# Fitting a nanobody to a pleckstrin homology domain

The surface this nanobody covered belongs to Pleckstrin homology domain-containing family J member 1. It ran from the target's N-terminal segment and first helix across several largely nonpolar strands, bordered by charged loops.

The target sequence: MRYNEKELQALSRQPAEMAAELGMRGPKKGSVVKRRLVKLVVNFLFYFRTDEAEPVGALLLEHCRVTQEEPSGFSISFLEDPERKYHFECCSEEQCQEWMAALRRARWVTSSCGGASSSTGMRSRR

The starting nanobody: EVQLVESGGGVVQPGGSLRLSCAASGFTLSDYYMYWYRQAAGIERELIASISYSGRTYYADSVKGRFTISRDNSENTMYLQMNSLRAEDTGLYYCVKGDEYFDEDEPSADVWGQGTLVTVSS

Structure prediction before any mutation:
Amino acid sequence: MRYNEKELQALSRQPAEMAAELGMRGPKKGSVVKRRLVKLVVNFLFYFRTDEAEPVGALLLEHCRVTQEEPSGFSISFLEDPERKYHFECCSEEQCQEWMAALRRARWVTSSCGGASSSTGMRSRR
Amino acid sequence: EVQLVESGGGVVQPGGSLRLSCAASGFTLSDYYMYWYRQAAGIERELIASISYSGRTYYADSVKGRFTISRDNSENTMYLQMNSLRAEDTGLYYCVKGDEYFDEDEPSADVWGQGTLVTVSS
Repeated sequence: MRYNEKELQALSRQPAEMAAELGMRGPKKGSVVKRRLVKLVVNFLFYFRTDEAEPVGALLLEHCRVTQEEPSGFSISFLEDPERKYHFECCSEEQCQEWMAALRRARWVTSSCGGASSSTGMRSRR
Repeated sequence: EVQLVESGGGVVQPGGSLRLSCAASGFTLSDYYMYWYRQAAGIERELIASISYSGRTYYADSVKGRFTISRDNSENTMYLQMNSLRAEDTGLYYCVKGDEYFDEDEPSADVWGQGTLVTVSS
């Protein structure tokens, strides 16, 4: 199932499995760490400016790898686009582990895992 | 079927202005991140402007203050107003539709138009 930005913004208002303020840096050269409200909804990771209700971005957690980079830092990279890598800074090693575990549970790991569906079971992928 | 048709390109003198249009069909333009890219000869395509569903805009430093992205949702059309044109603005300008994920800093291009040529002659 494909979502447009309008539909993703509506989805970002659904109850989160997990939400926190994290440091976040995108893959663009010269990008800097920014404070973001980061919110996990199903298999989407939304991020917001801390004083705004509308997300400034949404990542589809499909065919991605979650890697610990520092004791309290992790990254999300995408298997089909290795240069597309996002870095996150947590306030503690415990928070980092919680986020990594949640993100790994939310991922779509393979299309063969579901047979007739392209999502893991948290929601239908059509 | 999703289609993007650019128009409004042409030849203009330095300091001049042009307004590019991108007519969209097969989808509601205002429901997606939309982008303008340009490509000069021998150079990779460059993102120059974007507009989000909520109307937030981005401009590359090379065009900031001279170019303005806008849209008319009733006409399902996006625009690029280009003022104070320079020789280095010469290139093929593409209208681009965003994909199912988005990032205001990292565009997610899905469908590209064929482009409209802008030539700034010195």

Every judgment of binding here, like every structure, came from computation and not from experiment. Residues are numbered sequentially along each chain, without an antibody numbering scheme.

At the start, the binder's CDR1 and CDR2 loops met the target's helix and an acidic loop, while CDR3 stretched across the strands. Each round edited the running best and was compared with it.

## The helix face and CDR3

Round 1 made the edit Y53I in CDR2, and the design ranked worse. The binder's Tyr53 had rested against Glu5 and Lys6 of the target's helix, its backbone hydrogen-bonding to Glu5. The variant could not be placed reliably, but a branched side chain may have been a poor substitute for a flat ring.

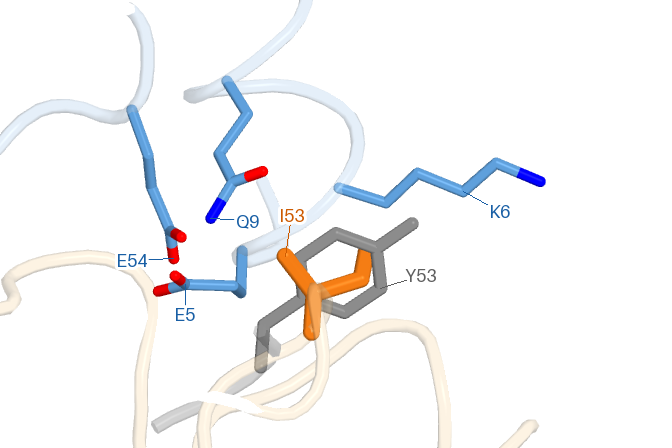
Y53I beside target Glu5, Lys6 and Gln9, with the old side chain gray, the new one orange and target residues blue. In every panel, a dashed line is a polar contact in that particular model; the discussion ignores those that don't recur across predictions.

With E100Y in CDR3, round 2 increased predicted affinity and became the running best. Glu100 had touched the target's Arg2, Tyr3 and Leu60. Tyr100 kept only Arg2, and the binder's Asp99 lost its salt bridge to that arginine, so the contacts did not explain the gain.

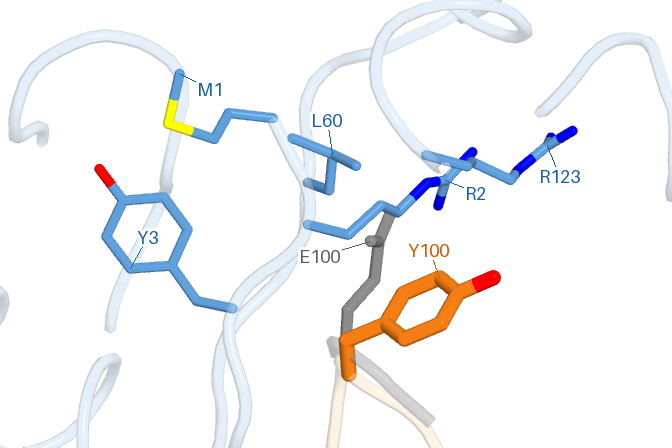
E100Y beside target Arg2, Tyr3 and Leu60.

Round 3 tried Y101R, which scored far below the running best. Tyr101 had leaned on the target's Arg84. No dependable model emerged, though repulsion between the arginines was a plausible cause.

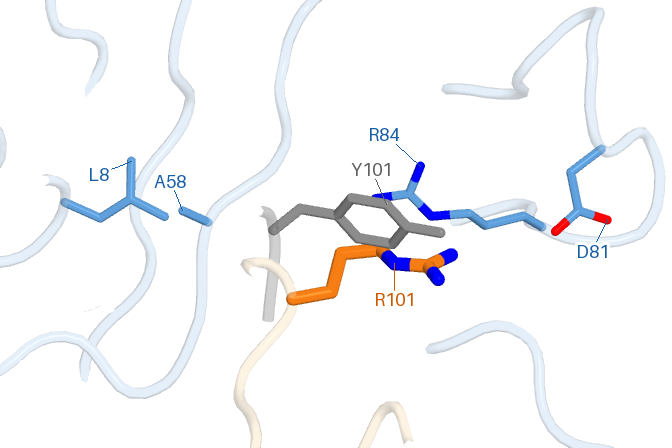
Y101R with target Leu8, Ala58, Asp81 and Arg84.

Round 4 combined Y100E with E106G and ranked far worse, leaving the binder's placement uncertain. Tyr100 had touched the target's Arg2, and Glu106 had lain against target Pro27 and Lys28, hydrogen-bonding to the latter's backbone. Undoing round 2 should have cost less by itself, so glycine probably added to the loss by removing those contacts or loosening CDR3.

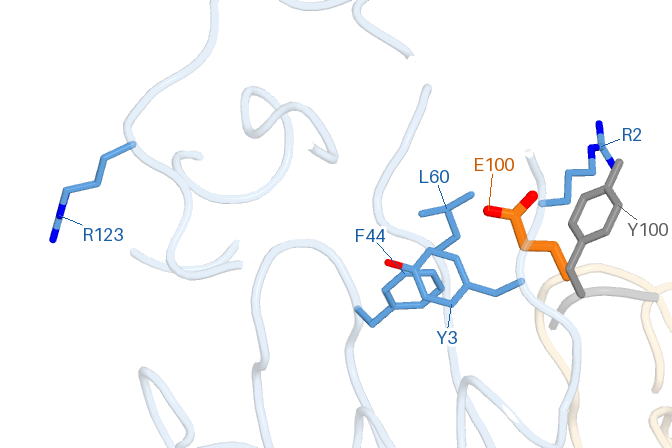
Y100E near target Arg2, Tyr3, Phe44 and Leu60.

In round 5, Y32H and Y100W together were predicted to weaken binding greatly. The binder's Tyr32, in CDR1, had contacted the target's Asn4, and Tyr100 the nearby Arg2. Without a trustworthy structure, neither new ring could be singled out.

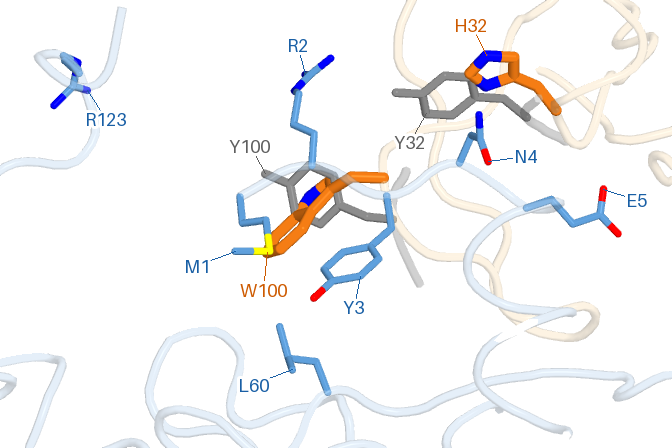
Y32H and Y100W around target Arg2, Tyr3 and Asn4.

Round 6 made E104D in CDR3, and predicted affinity decreased sharply. Glu104 had formed salt bridges with the target's Arg36 and Arg49 while pairing backbones with Val56. Aspartate keeps the charge but is a carbon shorter, so it may have fallen short of the arginines, although the model was too uncertain to show this.

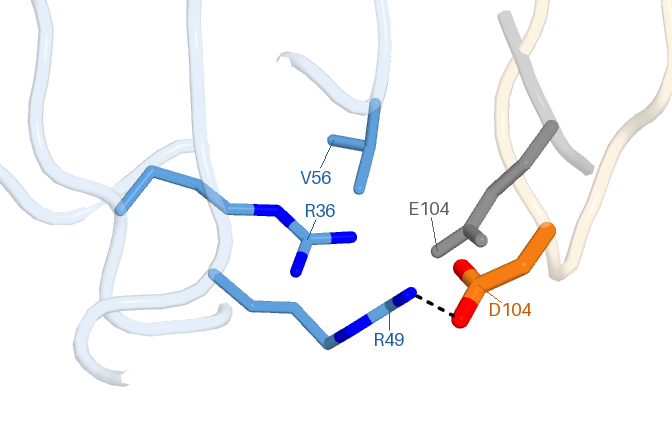
E104D with target Arg36, Arg49 and Val56.

## The strands and the neighboring helix

Round 7 paired Y32W with Y101M and scored far above the running best, so both edits were carried forward alongside Tyr100. Trp32 touched the target's Asn4, as tyrosine had. Met101, however, exchanged tyrosine's contact with Arg84 for the target's Leu59, Leu60 and Phe78, a nonpolar patch suited to a flexible, greasy side chain.

Elsewhere, hydrogen bonds formed from binder Ser52 to target Glu54 and from the backbone of binder Pro107 to target Arg84, while binder Asp105 lost its salt bridge to target Lys34. The new hydrophobic packing was an attractive explanation, but neither edit was tested alone.

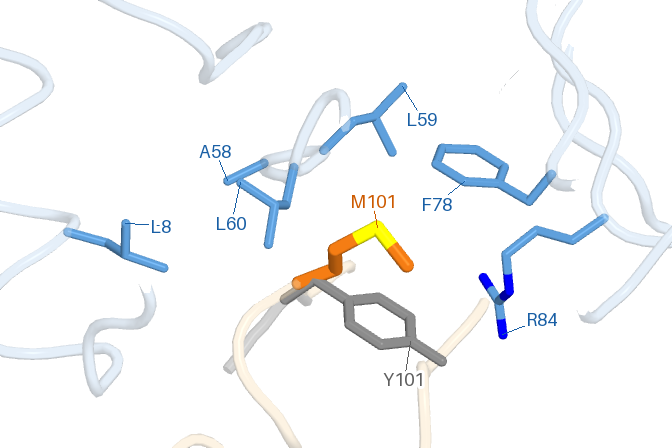
Y101M among target Leu59, Leu60, Phe78 and Arg84.

Y53F, in round 8, left predicted affinity about the same and was not kept. Phe53 reproduced tyrosine's contacts with the target's Glu5 and Lys6. The hydrogen bond there came from the binder's backbone, which may be why the hydroxyl was dispensable.

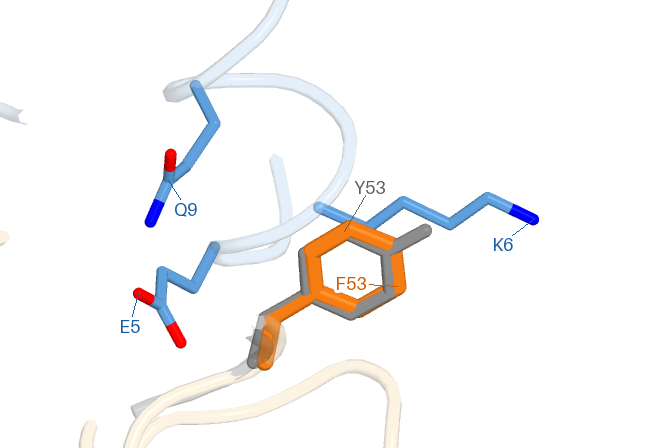
Y53F beside target Glu5, Lys6 and Gln9.

Round 9 introduced D103I in CDR3 and ranked far worse. Asp103 had touched and hydrogen-bonded to the target's Tyr47, whereas Ile103 lay against Tyr86. Its binder neighbors changed too: Met101 traded target Phe78 for Arg84, Glu106 left target Gly26, and Pro107 lost its bond to Arg84. Aspartate's polar contact may therefore have helped position the whole loop.

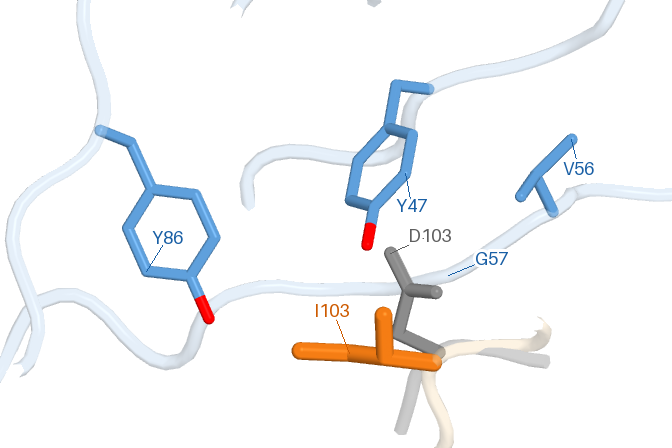
D103I with target Tyr47 and Tyr86.

Predicted affinity decreased steeply with F102V in round 10. The binder's Phe102 had nestled between Glu5 and Leu8 of the target's helix and the stretch from Pro55 to Ala58, pairing backbones with Ala58. The variant gave no reliable arrangement, and valine was probably too small to span that space.

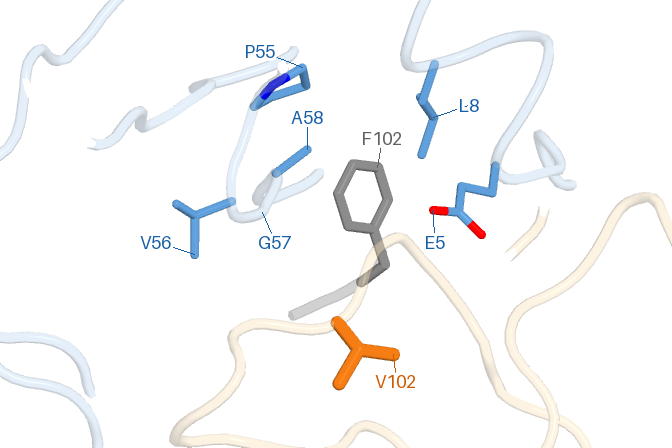
F102V among target Glu5, Leu8 and Pro55 through Ala58.

## The N-terminal segment, the helix and the charged rim

Round 11 brought W32L and Y100E, and scored level with the running best, which stayed in place. Leu32 retained tryptophan's contact with the target's Asn4 and added Met1. Tyr100 had by then been touching target Arg2 and Leu60; Glu100 hydrogen-bonded to the Arg2 backbone and met Met1, Tyr3, Leu8, Phe44 and Leu60. Broader contact brought no predicted benefit.

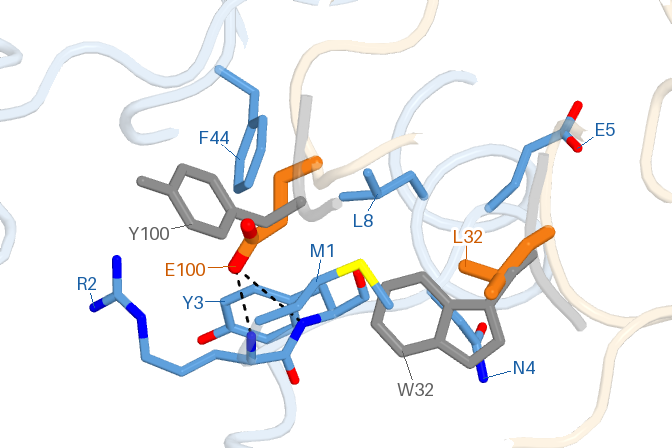
W32L and Y100E near target Met1, Arg2, Tyr3 and Asn4.

Y33L and E104M, the edits of round 12, were predicted to weaken binding substantially. In CDR1, Leu33 kept the backbone hydrogen bond to the target's Glu5 but lost tyrosine's packing against it. Met104 preserved the contacts with target Val56 but, being uncharged, gave up the salt bridge to Arg49. Binder Ser52 also lost its bond to target Glu54. Either edit could have been responsible.

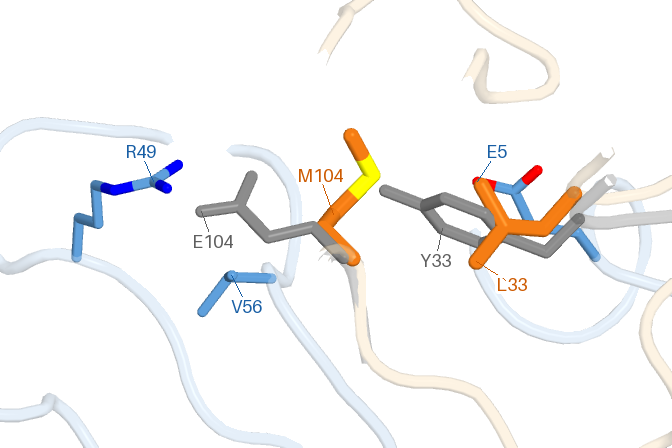
Y33L and E104M with target Glu5, Arg49 and Val56.

Round 13 tested Y53M, and it ranked far worse. Met53 held tyrosine's contacts with the target's Glu5 and Lys6 and also reached Gln9, while CDR3 gained polar links to target Lys34 and Ser31. These contacts did not account for the drop, though the result fitted a preference for an aromatic ring.

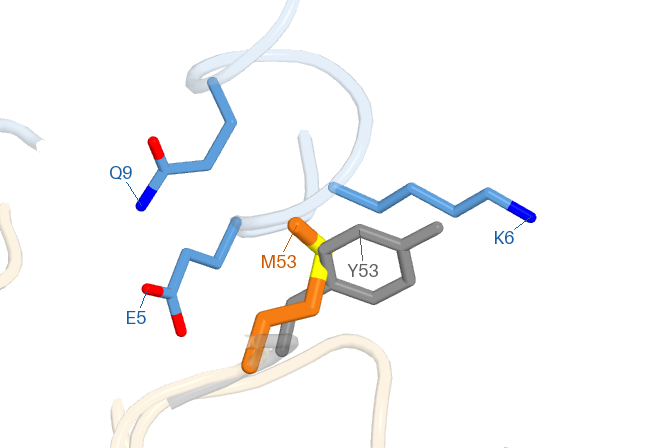
Y53M beside target Glu5, Lys6 and Gln9.

In round 14, Y33N scored far below the running best, with no convincing model of the complex. Tyr33 had both packed against the target's Glu5 and bonded to it through its backbone. Asparagine could in principle make the same backbone bond, which pointed to the missing ring as the likelier cost.

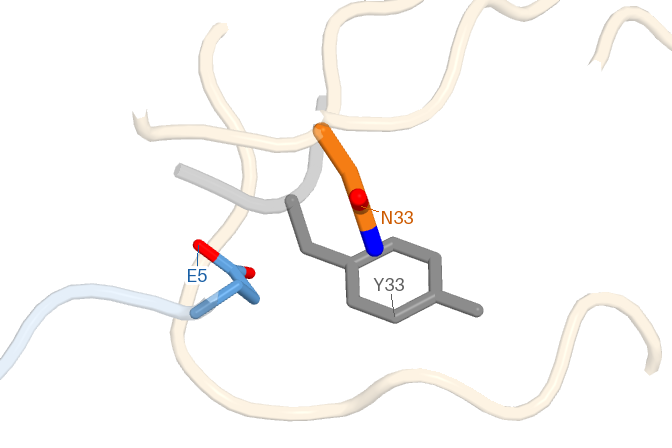
Y33N next to target Glu5.

Round 15 made Y53R, and predicted affinity decreased greatly. Arginine might seem a partner for the target's Glu5, but Tyr53 had also lain against the positively charged Lys6. Repulsion or loss of the ring could have mattered; the variant's position was too uncertain to tell.

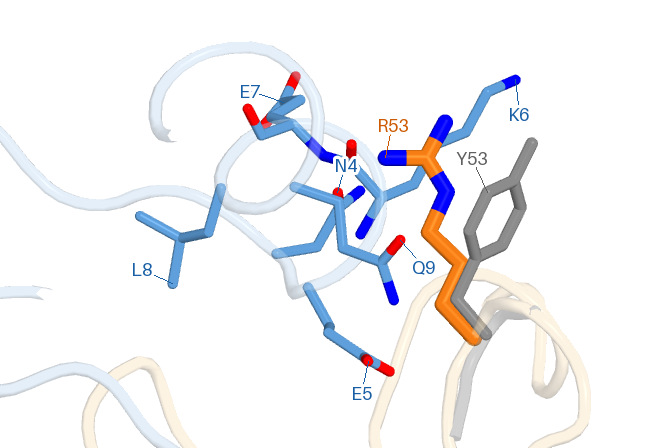
Y53R, laid onto the earlier design's pose, with target Asn4 through Gln9.

## CDR3 from the N-terminus to the strands

Round 16 made Y100E alone, which ranked about the same, so Tyr100 stayed. Glu100 kept tyrosine's contacts with the target's Arg2 and Leu60 and hydrogen-bonded to the backbones of Arg2 and Tyr3. Arg2 also gained a salt bridge with the binder's Asp110 but sat near the binder's Lys97, effects that may have cancelled. Tyrosine's advantage in round 2 thus seemed to depend on the surrounding sequence, and comparison with round 11 suggested that W32L made little difference.

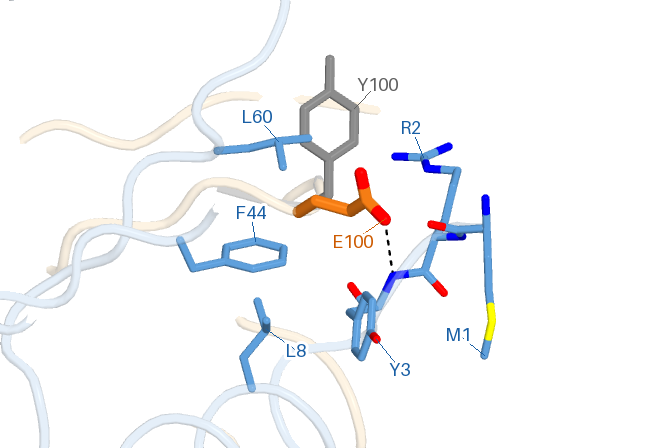
Y100E beside target Arg2, Tyr3 and Leu60.

S54T and F102I came together in round 17 and were predicted to weaken binding markedly. Ser54, in CDR2, had hydrogen-bonded to the target's Glu54, and Phe102 had bridged helix and strand. The variant could not be positioned with confidence. Its loss echoed F102V, but the threonine could also have contributed.

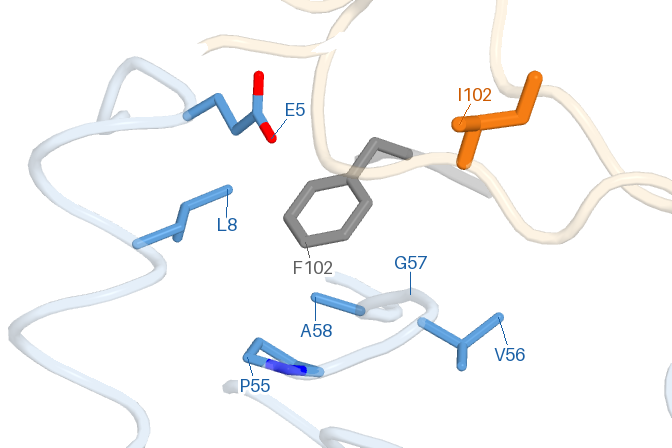
F102I among target Glu5, Leu8 and Pro55 through Ala58.

Round 18 tried F102H, which ranked far worse. His102 hydrogen-bonded to the backbone of the target's Val56 but lost phenylalanine's packing and its backbone pairing with Ala58. The binder's Met101 slipped off target Leu60 and Phe78, and Glu104 lost its backbone bond to Val56. A smaller, polar ring apparently could not keep CDR3 seated.

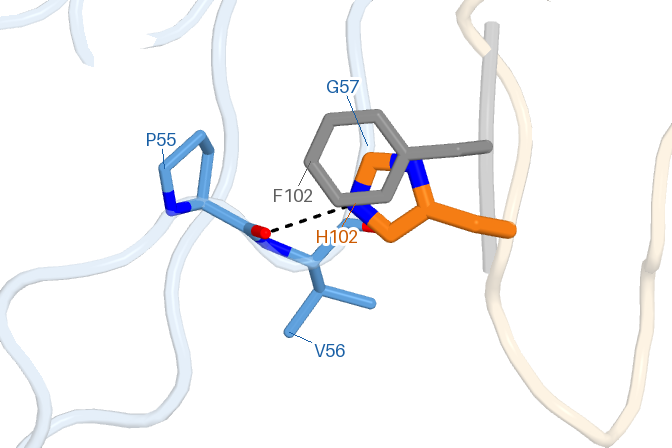
F102H, with the old binder laid onto the new pose, near target Pro55, Val56 and Gly57.

## The whole interface

The overall best design came from round 7. It carried Y32W, E100Y and Y101M, ranked far better than the start, and had a confidently predicted interface.

Its sequence: EVQLVESGGGVVQPGGSLRLSCAASGFTLSDWYMYWYRQAAGIERELIASISYSGRTYYADSVKGRFTISRDNSENTMYLQMNSLRAEDTGLYYCVKGDYMFDEDEPSADVWGQGTLVTVSS

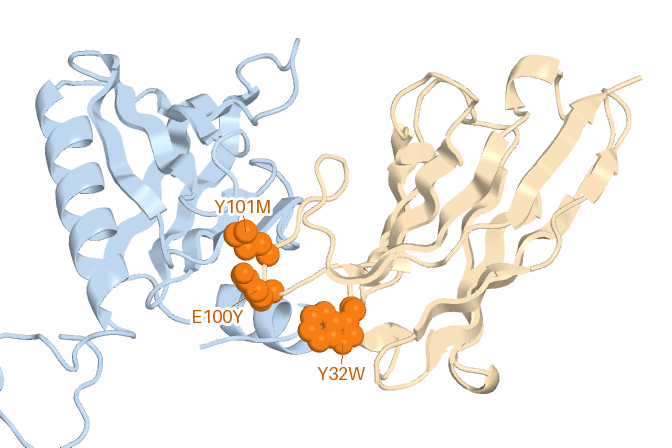
The final complex, with the target pale blue, the binder pale orange and side chains that differ from the start as orange spheres.

So what did this target want from a binder? At the center, the predictions favored hydrophobic CDR3 residues: Phe102 between helix and strand, and probably Met101 against the target's Leu59, Leu60 and Phe78. Next to them, they favored acidic side chains, with Asp103 bonding to target Tyr47 and the longer Glu104 reaching target Arg49. Glu106 also seemed worth retaining. Along the helix, they favored the binder's Tyr33 and either tyrosine or phenylalanine at position 53.

Binder positions 32 and 100 were more forgiving once Met101 was present, accepting glutamate at 100 with either tryptophan or leucine at 32. The predictions argued against arginine at 101, smaller or polar residues at 102, isoleucine at 103, a shorter acid at 104, and removing the rings at 33 and 53. Extra contacts alone were no reason to expect tighter binding.